# A nanobody meets a response regulator

Picture a phenylalanine on the face of a helix, with several nanobody side chains gathered around its ring. Acidic residues lie close by, and loops border the site. This surface is our target, and it belongs to a response regulator from Pseudobdellovibrionaceae, possibly one domain of a longer protein.

The target sequence: MNAAVENVTILPISRFNSPNLNTIKSAFKSYKKSKRILMIEDDPDMSSLISRSLKQKYSCTIDIAQDPFEAMNFMTEKFYDLIILDWQLPALNGAETLVQAEKGLRLEPALPIQWDRQRVPVVIFSSSKKNECTPRKTKHFNYVGFVSKAQPLGSILESFGSYMEDETTYRFGTA

The starting nanobody: DVQLVESGGGLVQPGGSLRLSCAASESISRFLFMAWYRQGPGEQRELVAVILSDGSISYADSVKGRFTISRDNAKNMVYLLMSNLRPEDTAVYYCNRYGRGPWGQGTQVTVSS

Folding the sequences together gives this model.
């Protein structure tokens, strides 16, 4: 893969003369890596419900941190494709969580290399009003959206949809 | 592989004080944070207090103004000074550097009128 193993399945070029490009793209999609997600949520019923529902609907794995400090520890061990961040957390709010996580990442000598290369997208998931939940821009985190908890489960799951897809990770067609 | 051992719990009357200790088997100056958690009867484990590597301190709202976390890097010790104890503070108290398991044995604090 490029990193010839991680991001791209090599398809035989000779197929150019046989299958159409859409068929090749569909086959290619079925082999793409699922998203690794960190959910930072102190309510275990909410985190369990949302994580199970997201895994049923999308191709992903989800680590759940019940407080900012468990989350910081996960981040030093792994790189994530997406962080789902509750704004109301014990001891630190969401903005403070990202600031302290940034400080912790700078102190860790053996971080996954991806932290040097790219910022992790962060979606706020909260009962608070959107205008009350604006994290500061940091070196390692990129605030990309807000999903309200004040809506039906189906709407919540659909709201996460745009953050679950990238151009290299697809679902086979609709059932 | 860090071993963390909690001690200093006991039975105390409401309004009383206790000092909990957490002994680490290696240098705590390398940790991003050290934290105290507690678990009351039939309850989920909850965060109580944390001290970060930069010296910043945070408390759960239920203990602010009553509990004080501190550390002594030279002795590899973390402390929780608990003042004005209430029956609701009855729990097993754990120190931790991961925010998750593995958990030690903990130390029981019982506040009984």
């Amino acid at each position: 893969m490029n990193a010839a193993v991680e991001n791209v399945t090599i398809l035989p070029i000779s197929r150019f003369n046989s299958p159409n490009l859409n068929t090749i793209k569909s086959a290619f999609k079925s082999y793409k890596k699922s998203k690794r997600i960190l959910m930072i949520e102190d309510d275990p019923d909410m985190s369990s419900l949302i994580s199970r529902s997201l895994k049923q609907k999308y191709s992903c794995t989800i680590d759940i941190a019940q407080d900012p400090f468990e989350a910081m520890n996960f981040m030093t061990e792994k790189f994530y494709d997406l962080i789902i961040l509750d704004w109301q957390l014990p001891a630190l709010n969401g903005a403070e969580t990202l600031v302290q996580a940034e400080k912790g990442l700078r102190l860790e000598p053996a971080l996954p290399i991806q932290w040097d290369r790219q910022r992790v997208p962060v979606v706020i998931f909260s009962s608070s009003k959107k205008n009350e939940c604006t994290p500061r821009k940091t070196k390692h985190f990129n605030y990309v959206g807000f999903v309200s908890k004040a809506q039906p489960l189906g709407s919540i799951l659909e709201s996460f949809g745009s953050y679950m897809e990238d151009e290299t990770t697809y679902r086979f067609g609709t059932a | 592989d860090v071993q963390l051992v909690e001690s200093g719990g006991g039975l105390v009357q409401p309004g009383g004080s206790l000092r909990l200790s957490c002994a680490a088997s290696e240098s705590i100056s390398r940790f991003l944070f050290m934290a105290w958690y507690r678990q009351g009867p039939g309850e989920q484990r909850e965060l109580v207090a944390v001290i970060l590597s930069d010296g910043s301190i945070s408390y759960a709202d239920s203990v602010k103004g009553r509990f004080t976390i501190s550390r002594d890097n030279a002795k590899n010790m973390v402390y929780l000074l608990m003042s004005n104890l209430r029956p609701e503070d009855t729990a097993v108290y754990y120190c931790n550097r991961y925010g998750r398991g593995p958990w030690g044995q903990g130390t029981q604090v019982t506040v009984s009128s």

Every structure and binding effect here comes from a computer model's assessment of the interface, and nothing is measured. Numbering runs sequentially along each chain, without an antibody scheme.

Our phenylalanine is the target's F69, and the binder surrounds it with F33, L47, V50 and L52. Each trial makes one or more swaps in the best design so far, which we call the baseline.

## The aromatic patch and its rim

We begin with F33W in the binder's CDR1, where the original ring rests against the target's F69. Predicted affinity decreases sharply. The model cannot settle on a placement for the variant, so we have no new contacts to inspect. Perhaps tryptophan's double ring is too bulky for this space.

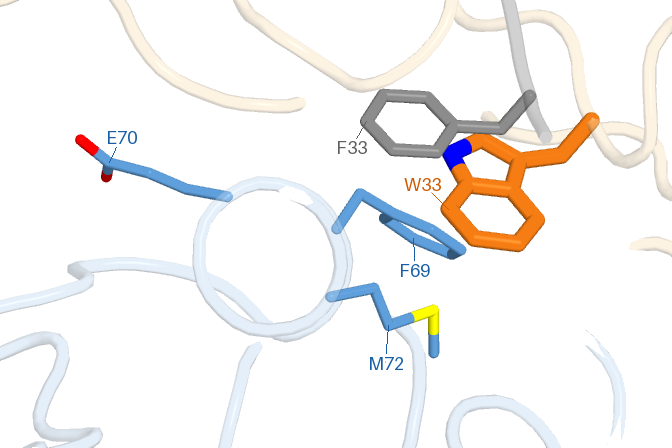
F33W beside the target's F69, E70 and M72, with the old side chain gray, the new one orange and target residues blue, as in all close-ups. Here and below, any dashes link polar atoms that lie close in one sampled model; only those that persist from model to model count as bonds in the text.

Trial 2 is Y59D, replacing a CDR2 tyrosine that only grazes the target's A91. The swap is predicted to be very harmful, and no reliable complex emerges. So light a contact doesn't explain the loss; the tyrosine may support the nanobody's own structure.

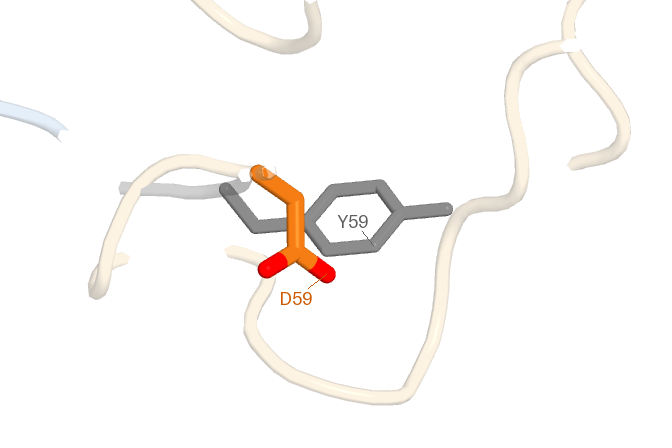
Y59D, with no target residue near enough to draw.

## CDR3 and the acidic helix

Trial 3 combines V50T and R100L. The binder's V50 touches the target's F69, while its R100, in CDR3, lies against E70 and F74 and forms a salt bridge with E77. Together they bring a large decrease in predicted affinity, with no dependable binding arrangement. One adds polarity to a greasy patch and the other removes a charge pair, but we cannot divide the blame.

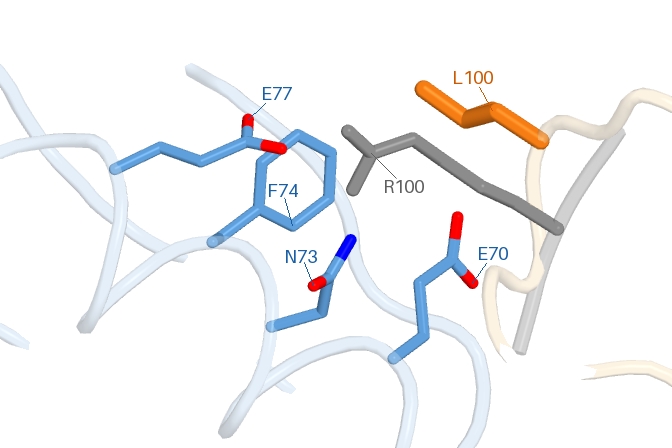
R100L with the target's E70, N73, F74 and E77, the variant laid onto the earlier design's pose.

Now take R100K alone, replacing that same salt-bridging arginine with another positive residue. Predicted affinity decreases, and the placement is uncertain. In the loop as it stands, charge alone seems insufficient: arginine's reach and flat tip may suit the target's E70, F74 and E77 better.

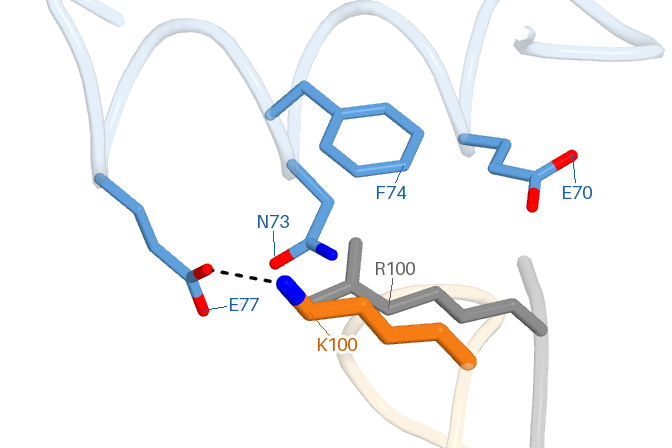
R100K near the target's E70, N73, F74 and E77.

Trial 5 pairs R100L, again at the salt bridge, with L32S, at a CDR1 leucine that contacts the target's G104. This combination is predicted to be very harmful, and the model finds no convincing fit. Losing the charge pair, the leucine's nonpolar surface, or both could be responsible.

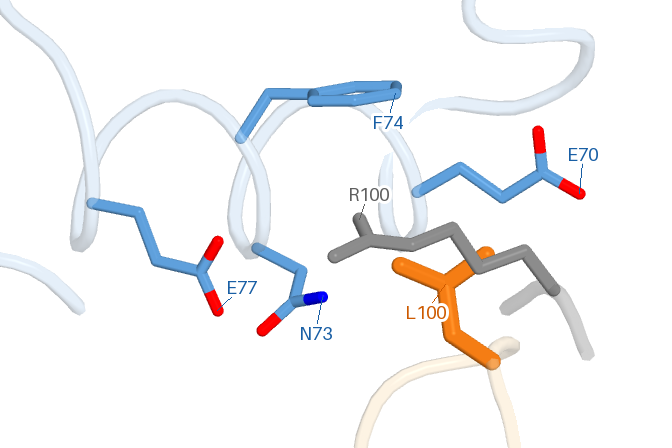
R100L, one of this trial's swaps, amid the target's E70, N73, F74 and E77.

Next comes Y98D, at a CDR3 tyrosine leaning on the target's N73. The swap is predicted to be harmful, and it leaves the binding geometry unresolved. Aspartate probably offers too little surface, and it brings negative charge toward an already acidic helix. Our baseline is still the starting design.

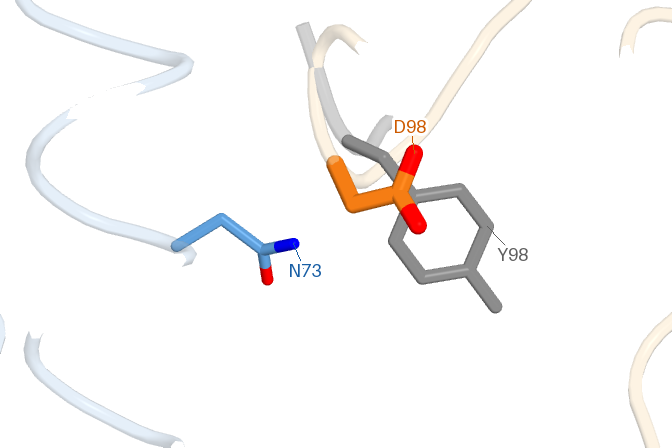
Y98D beside the target's N73.

## CDR2 and the surface around F69

Trial 7 is S58Y, at a small CDR2 serine touching A91 in a target loop. Predicted affinity increases, and this becomes the baseline. The tyrosine reaches the target's L92 and hydrogen-bonds to its Q100, although the binder's L52 loses contact with F69. A ring with a polar tip plausibly suits this mixed surface, covering ground that serine cannot reach.

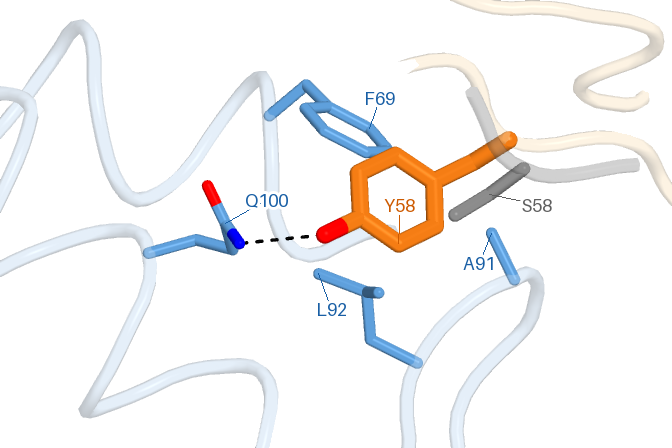
S58Y among the target's F69, A91, L92 and Q100.

On this new baseline, trial 8 repeats F33W at the ring that meets the target's F69. The swap is again predicted to be very harmful, with no trustworthy pose. Seeing that in both backgrounds strengthens the inference that space here is tight.

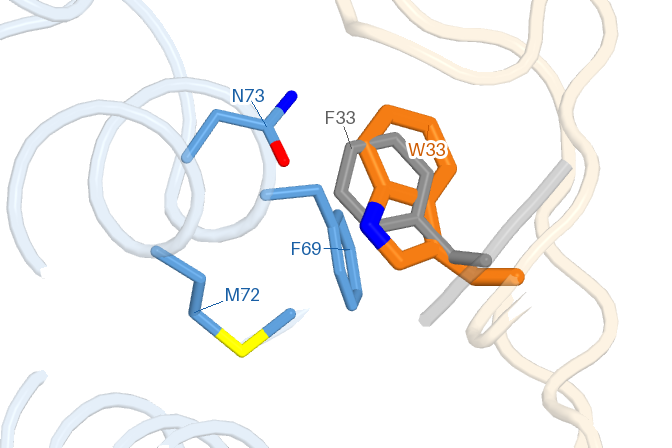
F33W near the target's F69, M72 and N73.

What about Y58K, replacing the tyrosine that touches the target's L92 and bonds to its Q100? Predicted affinity decreases. Yet the lysine contacts A91 and L92 and makes a salt bridge with the target's E96, and the binder's L52 returns to F69. An exposed charge pair competes with water, so it may not repay the lost ring and hydrogen bond.

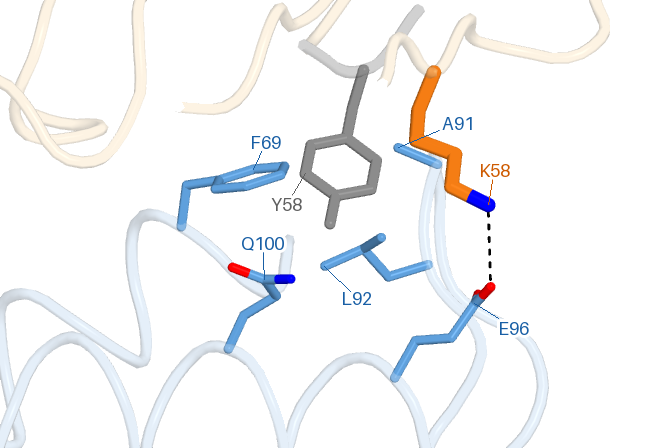
Y58K with the target's F69, A91, L92, E96 and Q100.

Trial 10, Y58E, gives that same tyrosine's place by the target's L92 and Q100 to an acid. Here the decrease in predicted affinity is large, and the model cannot dock the variant with confidence. Glutamate lacks the ring and may also be repelled by the target's E96, which would explain why it fares worse than lysine.

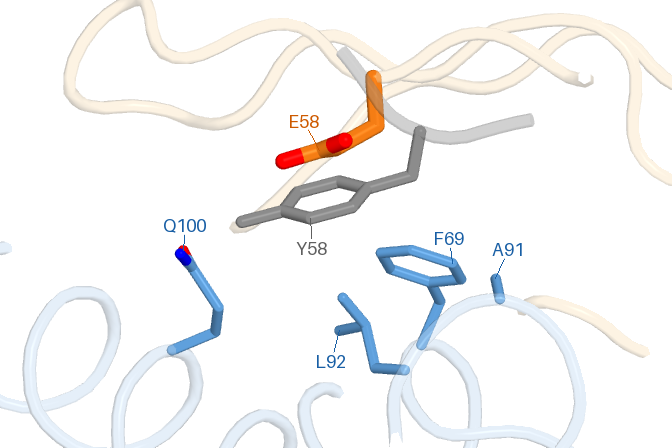
Y58E facing the target's F69, A91, L92 and Q100.

Trial 11 combines Y58I and R100L, replacing both that tyrosine and the arginine paired with the target's E77. The pair is predicted to be very harmful, and no clear pose results. Both swaps remove polar interactions, so either could matter. R100L has never appeared alone, and its own cost remains unknown.

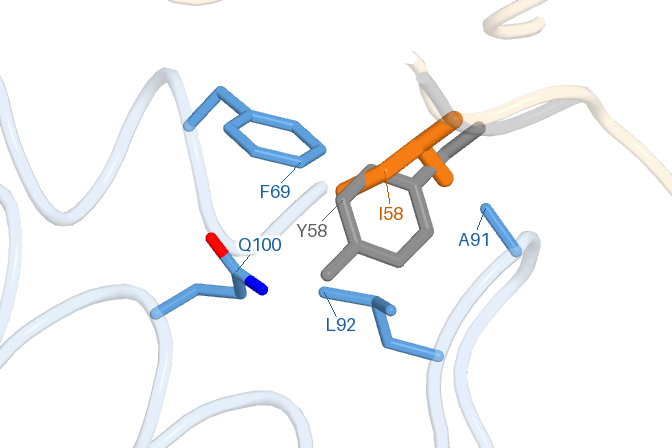
Y58I, one of this trial's swaps, by the target's F69, A91, L92 and Q100.

## The CDR3 backbone

Trial 12 changes two neighbors, G99L and R100P. The glycine just brushes the target's D67 and E70, while the arginine holds its contacts with E70, F74 and E77. Predicted affinity increases greatly, and both swaps enter the baseline.

Look at how the contacts reorganize. The binder's L99 lies against the target's T76 and E108, and P100 against N73 and E77. The binder's R97 and L99 both form backbone hydrogen bonds to N73. Its F33 and Y98 gain contact with the target's M72, while Y98 leaves N73 and L32 leaves G104. A reseated loop apparently more than compensates for the salt bridge, though we cannot credit either swap alone.

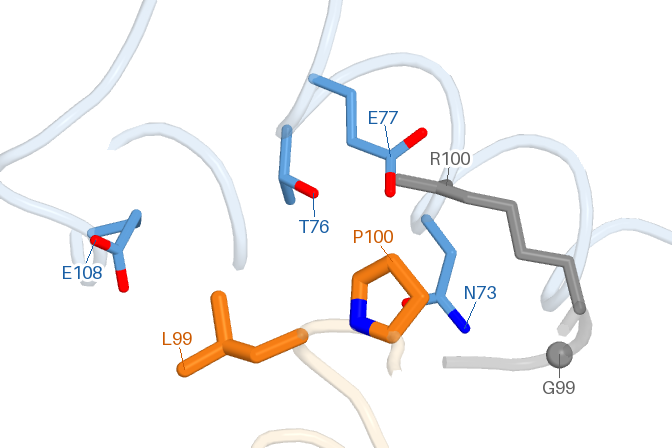
G99L and R100P with the target's N73, T76, E77 and E108, the old binder laid onto the new pose.

Trial 13 is P100G, removing the proline that rests against the target's N73 and E77. This is predicted to be helpful, so we carry it forward. Glycine scarcely reaches either residue, so added contact is not the explanation. Its flexibility may let the loop settle more comfortably, and proline is evidently dispensable once L99 is present.

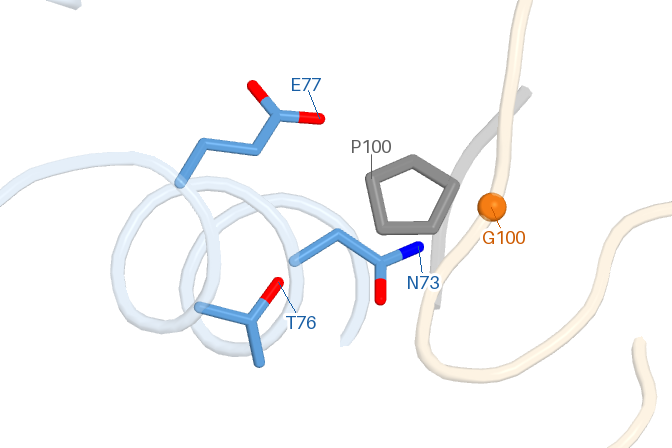
P100G alongside the target's N73, T76 and E77.

Then we have R97K, at a CDR3 arginine with a backbone hydrogen bond to the target's N73. The swap is predicted to be harmless, with no real gain, and the baseline keeps arginine. Lysine preserves the bond, as we might expect when the main chain does the work.

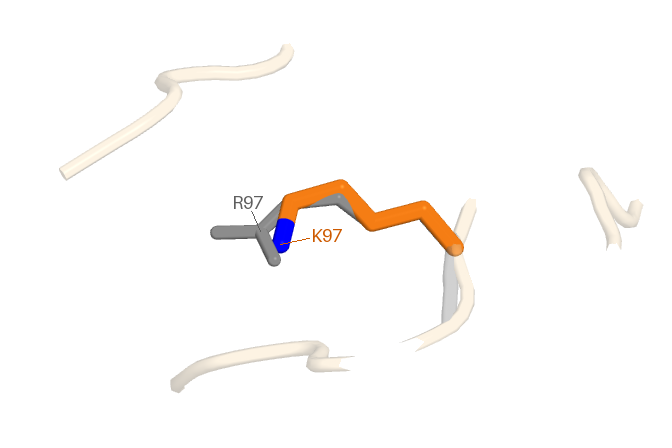
R97K, with no target residue within drawing range.

## The binder's face against F69

Trial 15 is V50Y, enlarging a CDR2 valine that sits against the target's F69. Predicted affinity decreases steeply. The tyrosine touches F69 and M72, and the binder's A35 and Y37 also gain contact with F69, but the whole pose shifts. The binder's L52 loses F69, its Q44 loses a hydrogen bond to the target's Q66, and its R97 loses the bond to N73. The larger ring probably pushes the partners out of register.

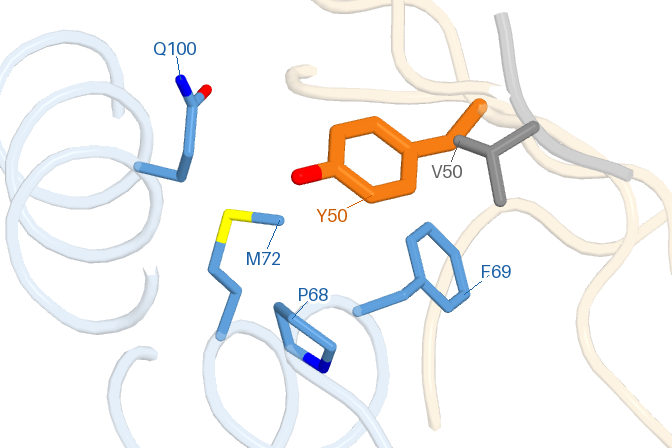
V50Y with the target's P68, F69, M72 and Q100.

## What this target wants

The best design overall comes from trial 13 and carries S58Y, G99L and R100G. Its predicted affinity is far above that of the starting nanobody, and its interface is modelled with confidence.

The final sequence: DVQLVESGGGLVQPGGSLRLSCAASESISRFLFMAWYRQGPGEQRELVAVILSDGSIYYADSVKGRFTISRDNAKNMVYLLMSNLRPEDTAVYYCNRYLGGPWGQGTQVTVSS

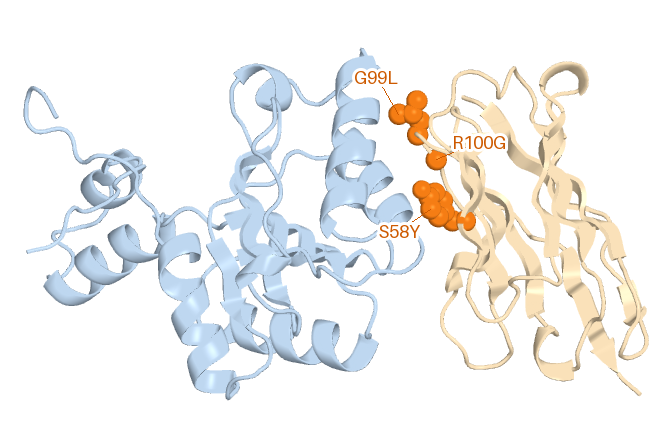
The whole final complex, with the target pale blue, the binder pale orange and side chains that differ from the start as orange spheres.

The predictions favor a snug, nonpolar cradle for the target's F69, built from the binder's F33, L47, V50 and L52. Beside it, the framework's Y37 and Q44 hydrogen-bond to the target's D67 and Q66, though neither is varied here.

At binder position 58, tyrosine is preferred. It covers the target's A91 and L92 in the final model, where the hydrogen bond to Q100 no longer appears.

In CDR3, the predictions favor backbone hydrogen bonds from positions 97 and 99 to the target's N73, with arginine or lysine acceptable at 97. They favor tyrosine at 98, against the target's M72, T76 and G104, and leucine at 99, against T76 and E108, followed by glycine at 100.

They argue against larger rings at binder positions 33 and 50, acids at 58, 59 and 98, and lysine at 58. Above all, they favor a well-seated loop and a close fit around the target's F69, even at the price of a salt bridge.